Scientist: Which surface does this minibinder cover on its target, an Smr domain-containing protein?

Target: MSTIDLHGKTWAEALSDFIDFYNRIAAPGRASAPSLDVVHGYGSSGVGGVLRKRFRAFLEKYPNSLQYQHGEDVDGNAGHTLVLPMKRLPDTGGLLAEQVWEYCENPRTVAKITGRFRRYGDPQVQQAIRTLQKQGRLRLVTKGRFKEYLAA

Starting binder: QRFDFSGITREDIRRLIRALRRAFERFLRRLRDAPPDEEGVAAVLRKFAVDAQIVLEYFLYRFQEKQERRRRRRR

Co-folded model of the target and the binder:
């Protein structure tokens, strides 16, 4: 079993580090991958549990790639999650695309999208939008003078 | 090679059993909610097998980690 510590990271950093770690262990050529111990923290009042909530919500999107258990169900510690990798996850480019797609659950202008994900850089954000459009996962909606992207 | 389990306490075993009991309780709930056909029951059983696998891997790792720390301290 391998351990990764994500506490204290931003969501973007944590997810990127997790996917890189996960995909090294789920690499082709292994008959079975060992489970992962993912430390993310939880916050004493629940307010600091944003990383935990976002990480577990991310895992829920890949039921065909992985299985997991909450740490509180295994050892009473809500500050970690145990993950069994079975298939690879999307690479770092797929990471940004998934976040853009989620943000566009409500219609968003290009300016709002690029502002929200500025740390990834404008070219990377534009590429994510183009990729999602080609996949049919975003559609362009005209509302008055503004063009907005909406998750399909 | 054989693992050295001499550092395992009664409390370590109790924690493992408690985790397995929790996994079994989740299995029973899923079984009650599952479609009453062979495919539905089989899916619930597979999920239980995965849950149990994760618990066992975690506790074996924790036991191994204890052994490594004890060996380092004896030098």
């Amino acid at each position: 079993m391998s351990t990764i510590d994500l506490h204290g990271k931003t969501w973007a950093e944590a997810l990127s580090d997790f996917i890189d770690f996960y995909n090294r262990i789920a690499a082709p050529g292994r008959a079975s991958a060992p489970s992962l111990d993912v430390v993310h923290g939880y916050g004493s009042s629940g307010v600091g549990g944003v990383l935990r909530k976002r990480f577990r919500a991310f895992l829920e999107k890949y039921p065909n790639s992985l299985q997991y258990q909450h740490g509180e169900d295994v050892d009473g510690n809500a500050g970690h999650t145990l993950v069994l990798p079975m298939k690879r996850l999307p690479d770092t480019g797929g990471l940004l695309a998934e976040q853009v797609w989620e943000y566009c659950e409500n219609p968003r202008t290009v300016a709002k999208i690029t502002g929200r994900f500025r740390r990834y850089g404008d070219p990377q954000v534009q590429q994510a939008i183009r990729t999602l459009q080609k996949q049919g996962r975003l559609r362009l909606v005209t509302k008055g003078r503004f063009k907005e992207y909406l998750a399909a | 090679q054989r693992f050295d389990f001499s550092g395992i306490t009664r409390e370590d075993i109790r924690r493992l059993i408690r985790a397995l009991r929790r996994a079994f309780e989740r299995f029973l709930r899923r079984l009650r909610d599952a479609p009453p056909d062979e495919e539905g029951v089989a899916a619930v059983l597979r999920k239980f097998a995965v849950d149990a696998q994760i618990v066992l891997e975690y506790f074996l790792y924790r036991f191994q980690e204890k052994q490594e720390r004890r060996r380092r301290r004896r030098r």

Colleague: Two binder helices lie across the target's strand residues Gln67, Tyr68, Gln69, His80, Leu82 and Leu84, its helical Asp73, Val74 and Asp75, and its loop residues Met1 and Ser35. All structures and outcomes here are computed predictions, with no binding measured. Each trial mutates the best binder so far, the template.

Scientist: The first trial makes Lys47→Arg and Phe59→Leu in the binder's second helix. Lys47 hydrogen-bonds to the target's Gln67, and Phe59 grazes its Val74. What happens?

Colleague: Predicted affinity decreases. Arg47 keeps the bond and Leu59 settles against Val74, so the contacts don't explain the loss.

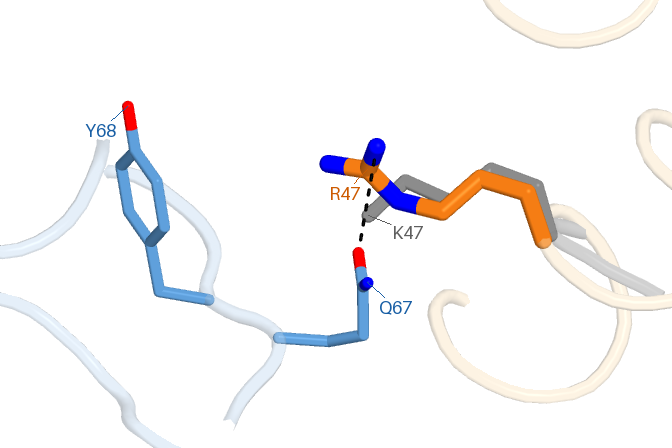
Lys47→Arg near the target's Gln67 and Tyr68, with the old side chain gray, the new one orange and target residues blue. In every panel, a dashed line is a polar contact in that particular model; the text counts only contacts that most of the models share.

Scientist: Next come Tyr58→Glu and Phe59→Met, beside it. Tyr58 rests against the target's Met1, Val74, Asp75, His80 and Leu82, and hydrogen-bonds to Asp75.

Colleague: The pair is predicted to destabilize the complex greatly, leaving no reliable binding pose. Glutamate probably suits this spot poorly, putting negative charge among hydrophobic groups and near Asp75.

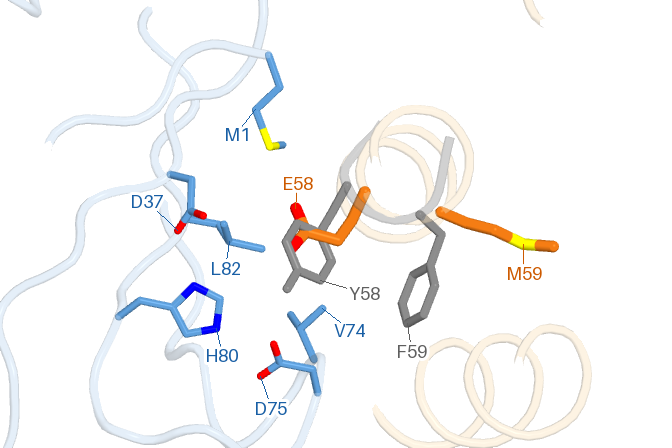
Tyr58→Glu and Phe59→Met laid onto the template's pose, by the target's Met1, Val74, Asp75 and Leu82.

Scientist: What about Tyr58→Gln at that spot, with Arg22→Glu? Arg22, in the first helix, leans on the target's Asp73.

Colleague: By the model, that design is far less likely to bind, and its placement is uncertain. Glutamine lacks the ring's broad surface, and Glu22 may repel Asp73.

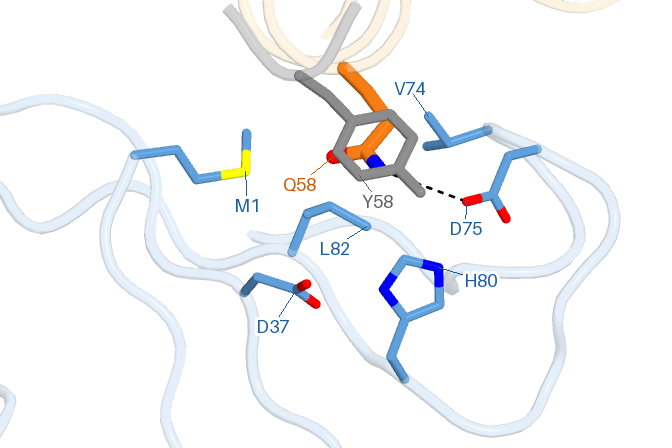
Tyr58→Gln amid the target's Met1, Val74, Asp75, His80 and Leu82.

Scientist: Trial four combines Arg26→Asp and Gly40→Ser. Arg26 hydrogen-bonds to the target's Gln69 and forms a salt bridge with its Asp73, while Gly40 has no lasting contact.

Colleague: The modelled interface deteriorates. Neither new residue engages the target, and the binder's Lys47 loses its bond to Gln67. Aspartate is presumably too short to reach Gln69 and carries the same charge as Asp73.

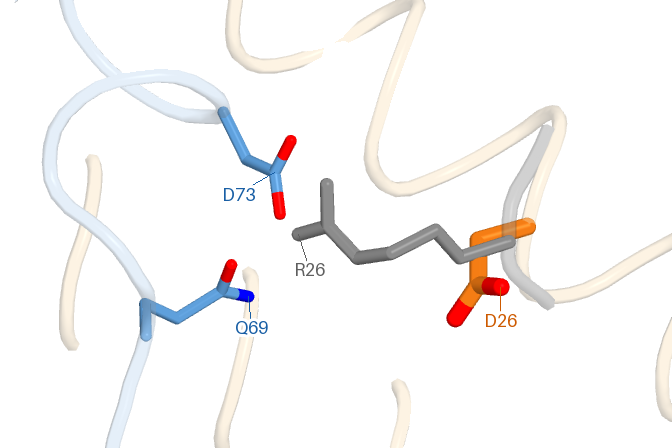
Arg26→Asp opposite the target's Gln69 and Asp73.

Scientist: And Lys47→Met with Val55→Ala? Lys47 has that bond to the target's Gln67, and Val55 brushes its Gln69 and Val74.

Colleague: Predicted affinity falls. Met47 makes a backbone hydrogen bond with Gln67, while Ala55 only skims Gln69. The binder's Arg26 and Asp51 actually gain contacts, so the cause is unclear.

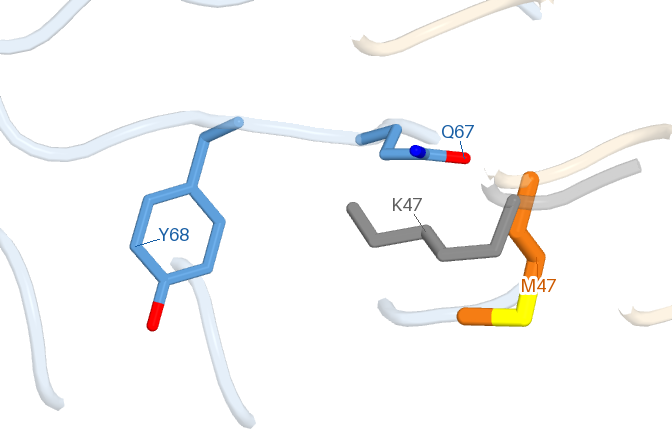
Lys47→Met beside the target's Gln67 and Tyr68.

Scientist: Trial six has Ala19→Val and Arg22→Lys in the first helix, where Ala19 touches the target's Val74 and Arg22 its Asp73.

Colleague: Binding becomes less likely, by the model. Val19 still meets Val74, but Lys22 has no persistent partner. Arginine's broad guanidinium group may offer something that charge alone cannot, though the valine could also be responsible.

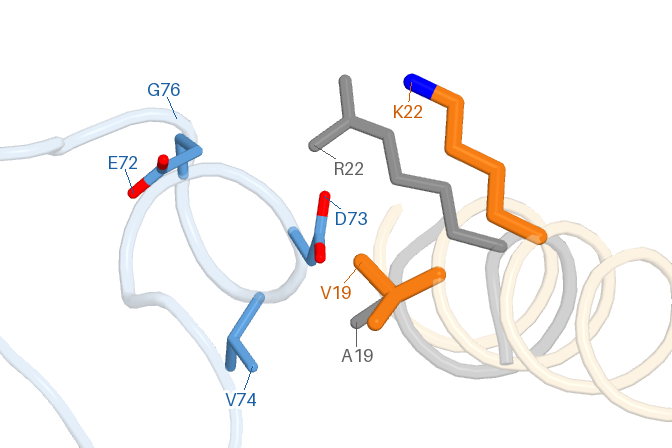
Ala19→Val and Arg22→Lys near the target's Glu72, Asp73 and Val74.

Scientist: Then Ala19→Pro, again facing the target's Val74, with Asp51→Ala. Asp51 lies against the target's Gln69 and shares a backbone hydrogen bond with it.

Colleague: These mutations are predicted to stabilize the complex, and both enter the template. Pro19 and Ala51 touch the same partners, and the binder's Ile54 now reaches Gln69, although the bonds from positions 47 and 51 disappear. Shedding a partly buried charge may help, as may proline's nonpolar ring against Val74, but their effects can't be separated.

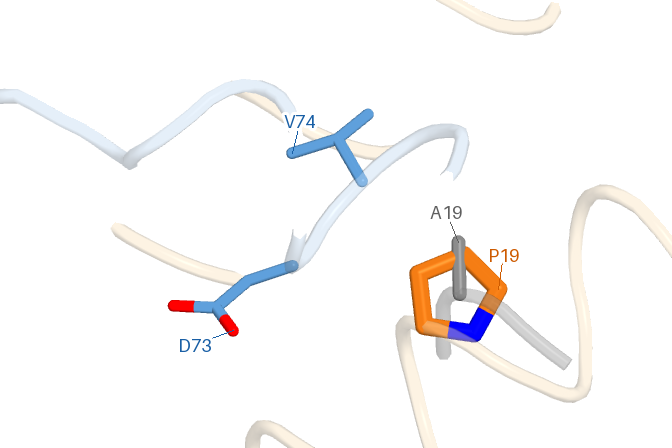
Ala19→Pro next to the target's Asp73 and Val74.

Scientist: On that template, how do Ala51→Ser and Tyr58→Ala fare? Ala51 touches the target's Gln69, and Tyr58 still sits between its Met1, Val74 and Leu82.

Colleague: Predicted affinity drops sharply, and the model cannot settle on a pose. A methyl group likely leaves most of the tyrosine's space empty.

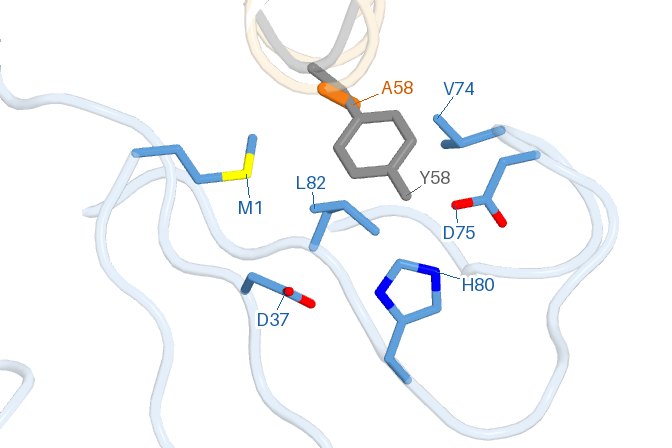
Tyr58→Ala among the target's Met1, Val74, Asp75, His80 and Leu82.

Scientist: Trial nine makes Glu57→Asn and Tyr61→Lys. Glu57 hydrogen-bonds to the target's Ser35, and Tyr61 lies against its Met1.

Colleague: The modelled interface deteriorates badly. Yet Asn57 still bonds to Ser35, Lys61 still meets Met1, and the binder's Phe59 moves onto Val74. The contacts give no clear reason, though the shift toward positive charge might matter.

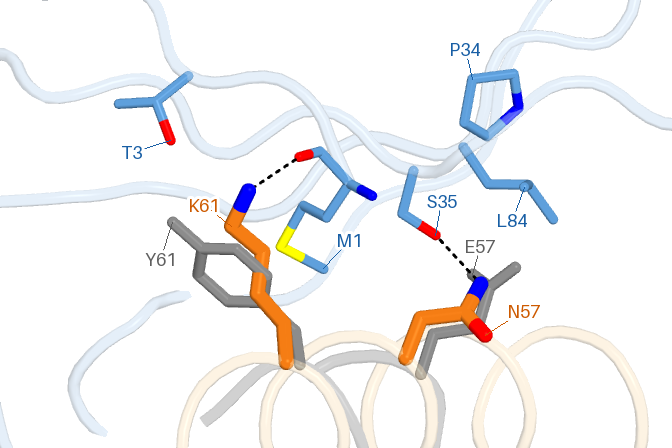
Glu57→Asn and Tyr61→Lys near the target's Met1, Pro34 and Ser35.

Scientist: What of Ala51→Ser with Ile54→Leu? Both old residues touch the target's Gln69, and Ile54 also covers its Tyr68, Leu82 and Leu84.

Colleague: Predicted affinity is essentially unchanged, so the template stays. Ser51 hydrogen-bonds to Gln69, while Leu54 lets go of Gln69 but keeps the other partners, as suits a similar hydrophobic side chain. Serine seems tolerated, which points to Tyr58→Ala as the trouble in trial eight.

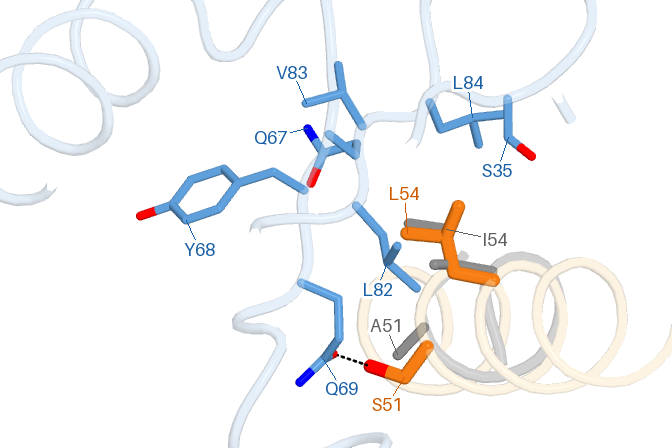
Ile54→Leu and Ala51→Ser over the target's Tyr68, Gln69, Leu82 and Leu84.

Scientist: Trial eleven brings Val50→Ser and Tyr61→Ser. Val50 contacts the target's Gln67 and Leu84, and Tyr61 its Met1.

Colleague: By the model, this design is more likely to bind, and it becomes the template. Ser50 keeps only Gln67, and Ser61 hardly reaches Met1, so added contact isn't the explanation. Perhaps smaller side chains at the edges let the helix seat better.

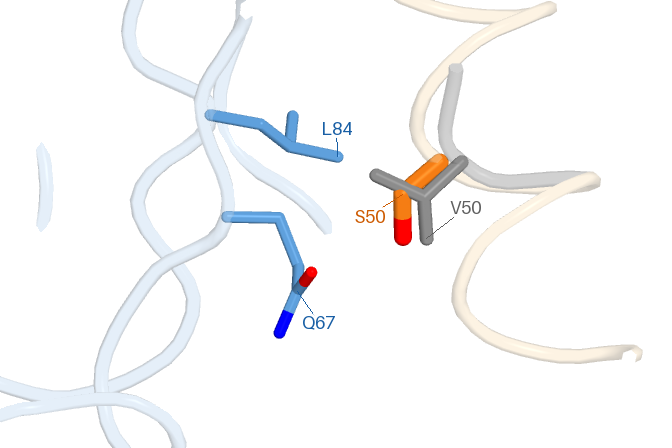
Val50→Ser by the target's Gln67 and Leu84.

Scientist: Now Arg26→Asn and Tyr58→Lys. In this template Arg26 hydrogen-bonds to the target's Gln69, and Tyr58 holds its usual place, bonded to the target's Asp75.

Colleague: The combination is predicted to destabilize the complex. Asn26 falls out of contact. Lys58 lies along Met1, Val74 and Leu82 and forms a salt bridge with the target's Asp37, but loses Asp75 and His80. Its long hydrocarbon stem may partly stand in for the ring.

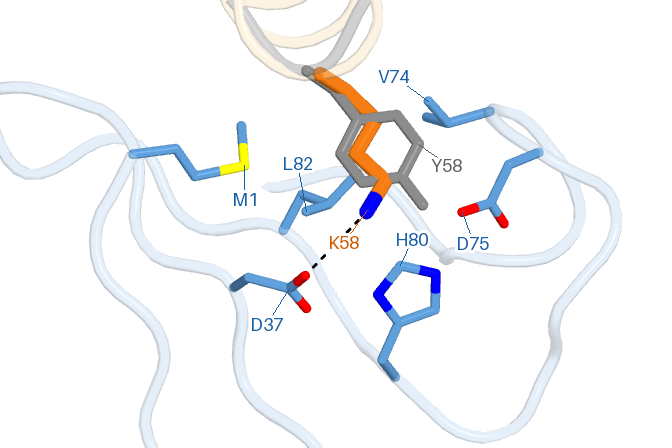
Tyr58→Lys with the target's Met1, Asp37, Val74 and Leu82.

Scientist: And Ser50→Phe with Leu56→Val? Ser50 touches the target's Gln67, and Leu56 has no regular partner there.

Colleague: The modelled interface comes out about level, and the template is kept. Phe50 spreads across the target's Gln67, Leu84 and Met86, Val56 stays clear, and the binder's Arg26 regains its salt bridge with Asp73. Position 50 evidently has room for a ring, so small size there is unlikely to explain trial eleven by itself.

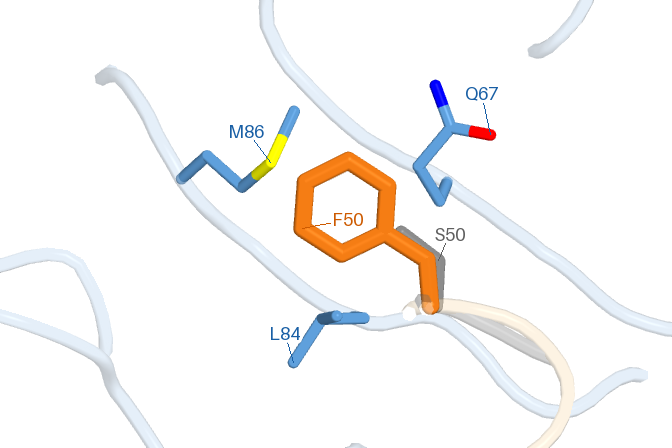
Ser50→Phe near the target's Gln67, Leu84 and Met86.

Scientist: Trial fourteen makes Ile54→Lys and Glu57→Arg. Ile54 covers the target's Tyr68, Gln69, Leu82 and Leu84, and Glu57 bonds to both backbone and side chain of its Ser35.

Colleague: Predicted affinity decreases steeply, with no dependable pose. Lysine would bring charge onto a hydrophobic patch, and arginine cannot accept hydrogen bonds as glutamate does. Either could be enough.

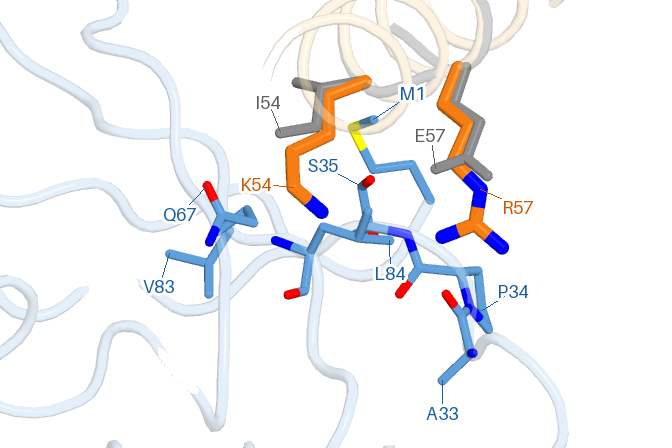
Ile54→Lys and Glu57→Arg laid onto the template's pose, near the target's Ser35, Gln67 and Leu84.

Scientist: How about Glu57→Val and Tyr58→Thr, replacing the partners of the target's Ser35 and of its pocket around Val74?

Colleague: That design is much less likely to bind, by the model, which finds no convincing placement. Valine's side chain cannot hydrogen-bond, and threonine is probably too short for the pocket. Both also branch close to the backbone, which helices tend to disfavor.

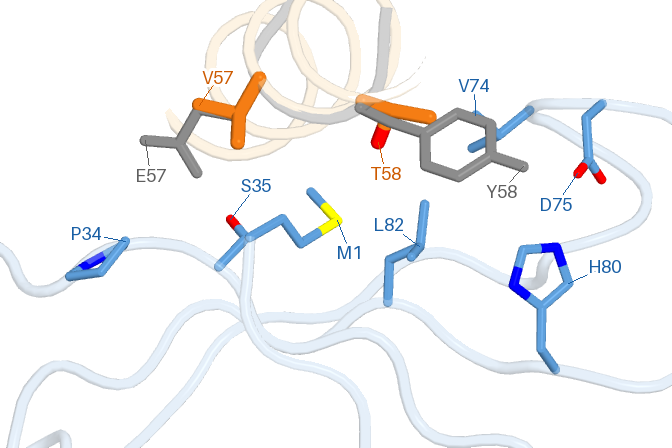
Tyr58→Thr and Glu57→Val laid onto the template's pose, by the target's Ser35, Val74, Asp75 and Leu82.

Scientist: Trial sixteen pairs Ile54→Tyr, where isoleucine covers the target's Leu82 and Leu84, with Glu57→His, where glutamate bonds to its Ser35.

Colleague: The modelled interface deteriorates, and the binder shifts. His57 makes no lasting contact, while Tyr54 takes over bonding to Ser35 and leaves Leu82. The binder's Pro19, Arg22 and Arg26 lose their holds, and its Arg15 and Arg18 engage the target's Val74 and Asp73 instead. The bulkier ring may force this rearrangement.

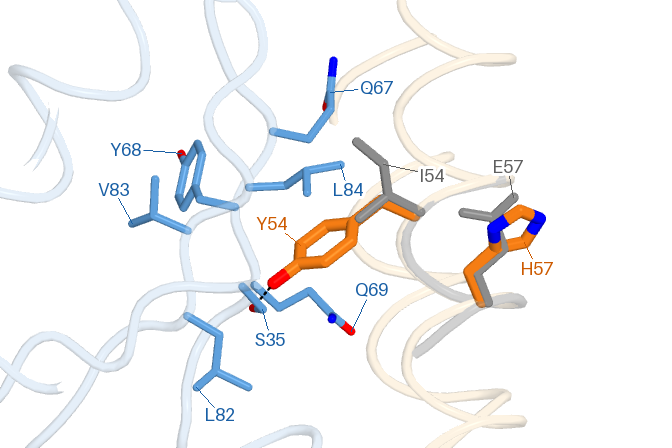
Ile54→Tyr and Glu57→His, with the old binder laid onto the new pose, near the target's Ser35, Gln69, Leu82 and Leu84.

Scientist: Then Ala51→Asn and Tyr58→Leu. Ala51 meets the target's Gln69, and Tyr58 occupies the pocket, bonded to its Asp75.

Colleague: They are predicted to destabilize the complex severely. Asn51 adds a backbone hydrogen bond with Gln69, which the binder's Ile54 no longer touches. Leu58 keeps much of the pocket but loses His80 and the Asp75 bond, and a new salt bridge from the binder's Arg62 to Asp75 doesn't compensate. Hydrophobicity alone seems insufficient at 58, though Asn51 may share the cost.

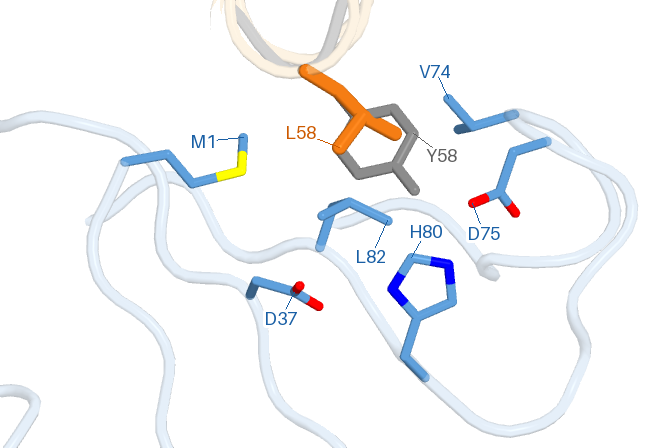
Tyr58→Leu among the target's Met1, Val74, Asp75, His80 and Leu82.

Scientist: So which design comes out best?

Colleague: The template from trial eleven, carrying Ala19→Pro, Val50→Ser, Asp51→Ala and Tyr61→Ser. Its predicted affinity is far above the starting binder's, and its interface is modelled with confidence.

Final binder: QRFDFSGITREDIRRLIRPLRRAFERFLRRLRDAPPDEEGVAAVLRKFASAAQIVLEYFLSRFQEKQERRRRRRR

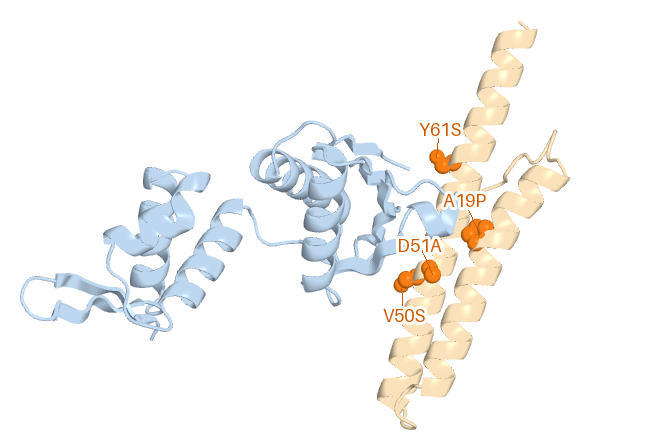
The whole final complex, with the target pale blue, the binder pale orange and side chains that differ from the start as orange spheres.

Scientist: What does this target want from a binder?

Colleague: The mutations came in pairs, so each preference is an inference. The predictions most clearly favor tyrosine at binder position 58, with its ring among the target's Met1, Val74, His80 and Leu82 and a hydrogen bond to Asp75. Every design replacing it fares worse.

They also favor isoleucine or leucine at 54, over the target's Tyr68, Leu82 and Leu84, and glutamate at 57 for its Ser35. On the binder's first helix, they favor arginines at 22 and 26, facing the target's Asp73 and Gln69. Proline at 19 and a small, neutral residue at 51 fit well, while 50 accepts serine or phenylalanine and 61 needs no ring.

The predictions argue against acidic residues facing the target's Asp73 or Asp75, charge or extra bulk at 54, and trading away Glu57. Extra hydrogen bonds and salt bridges elsewhere are not predicted to make up for disturbing that central group of Ile54, Glu57 and Tyr58.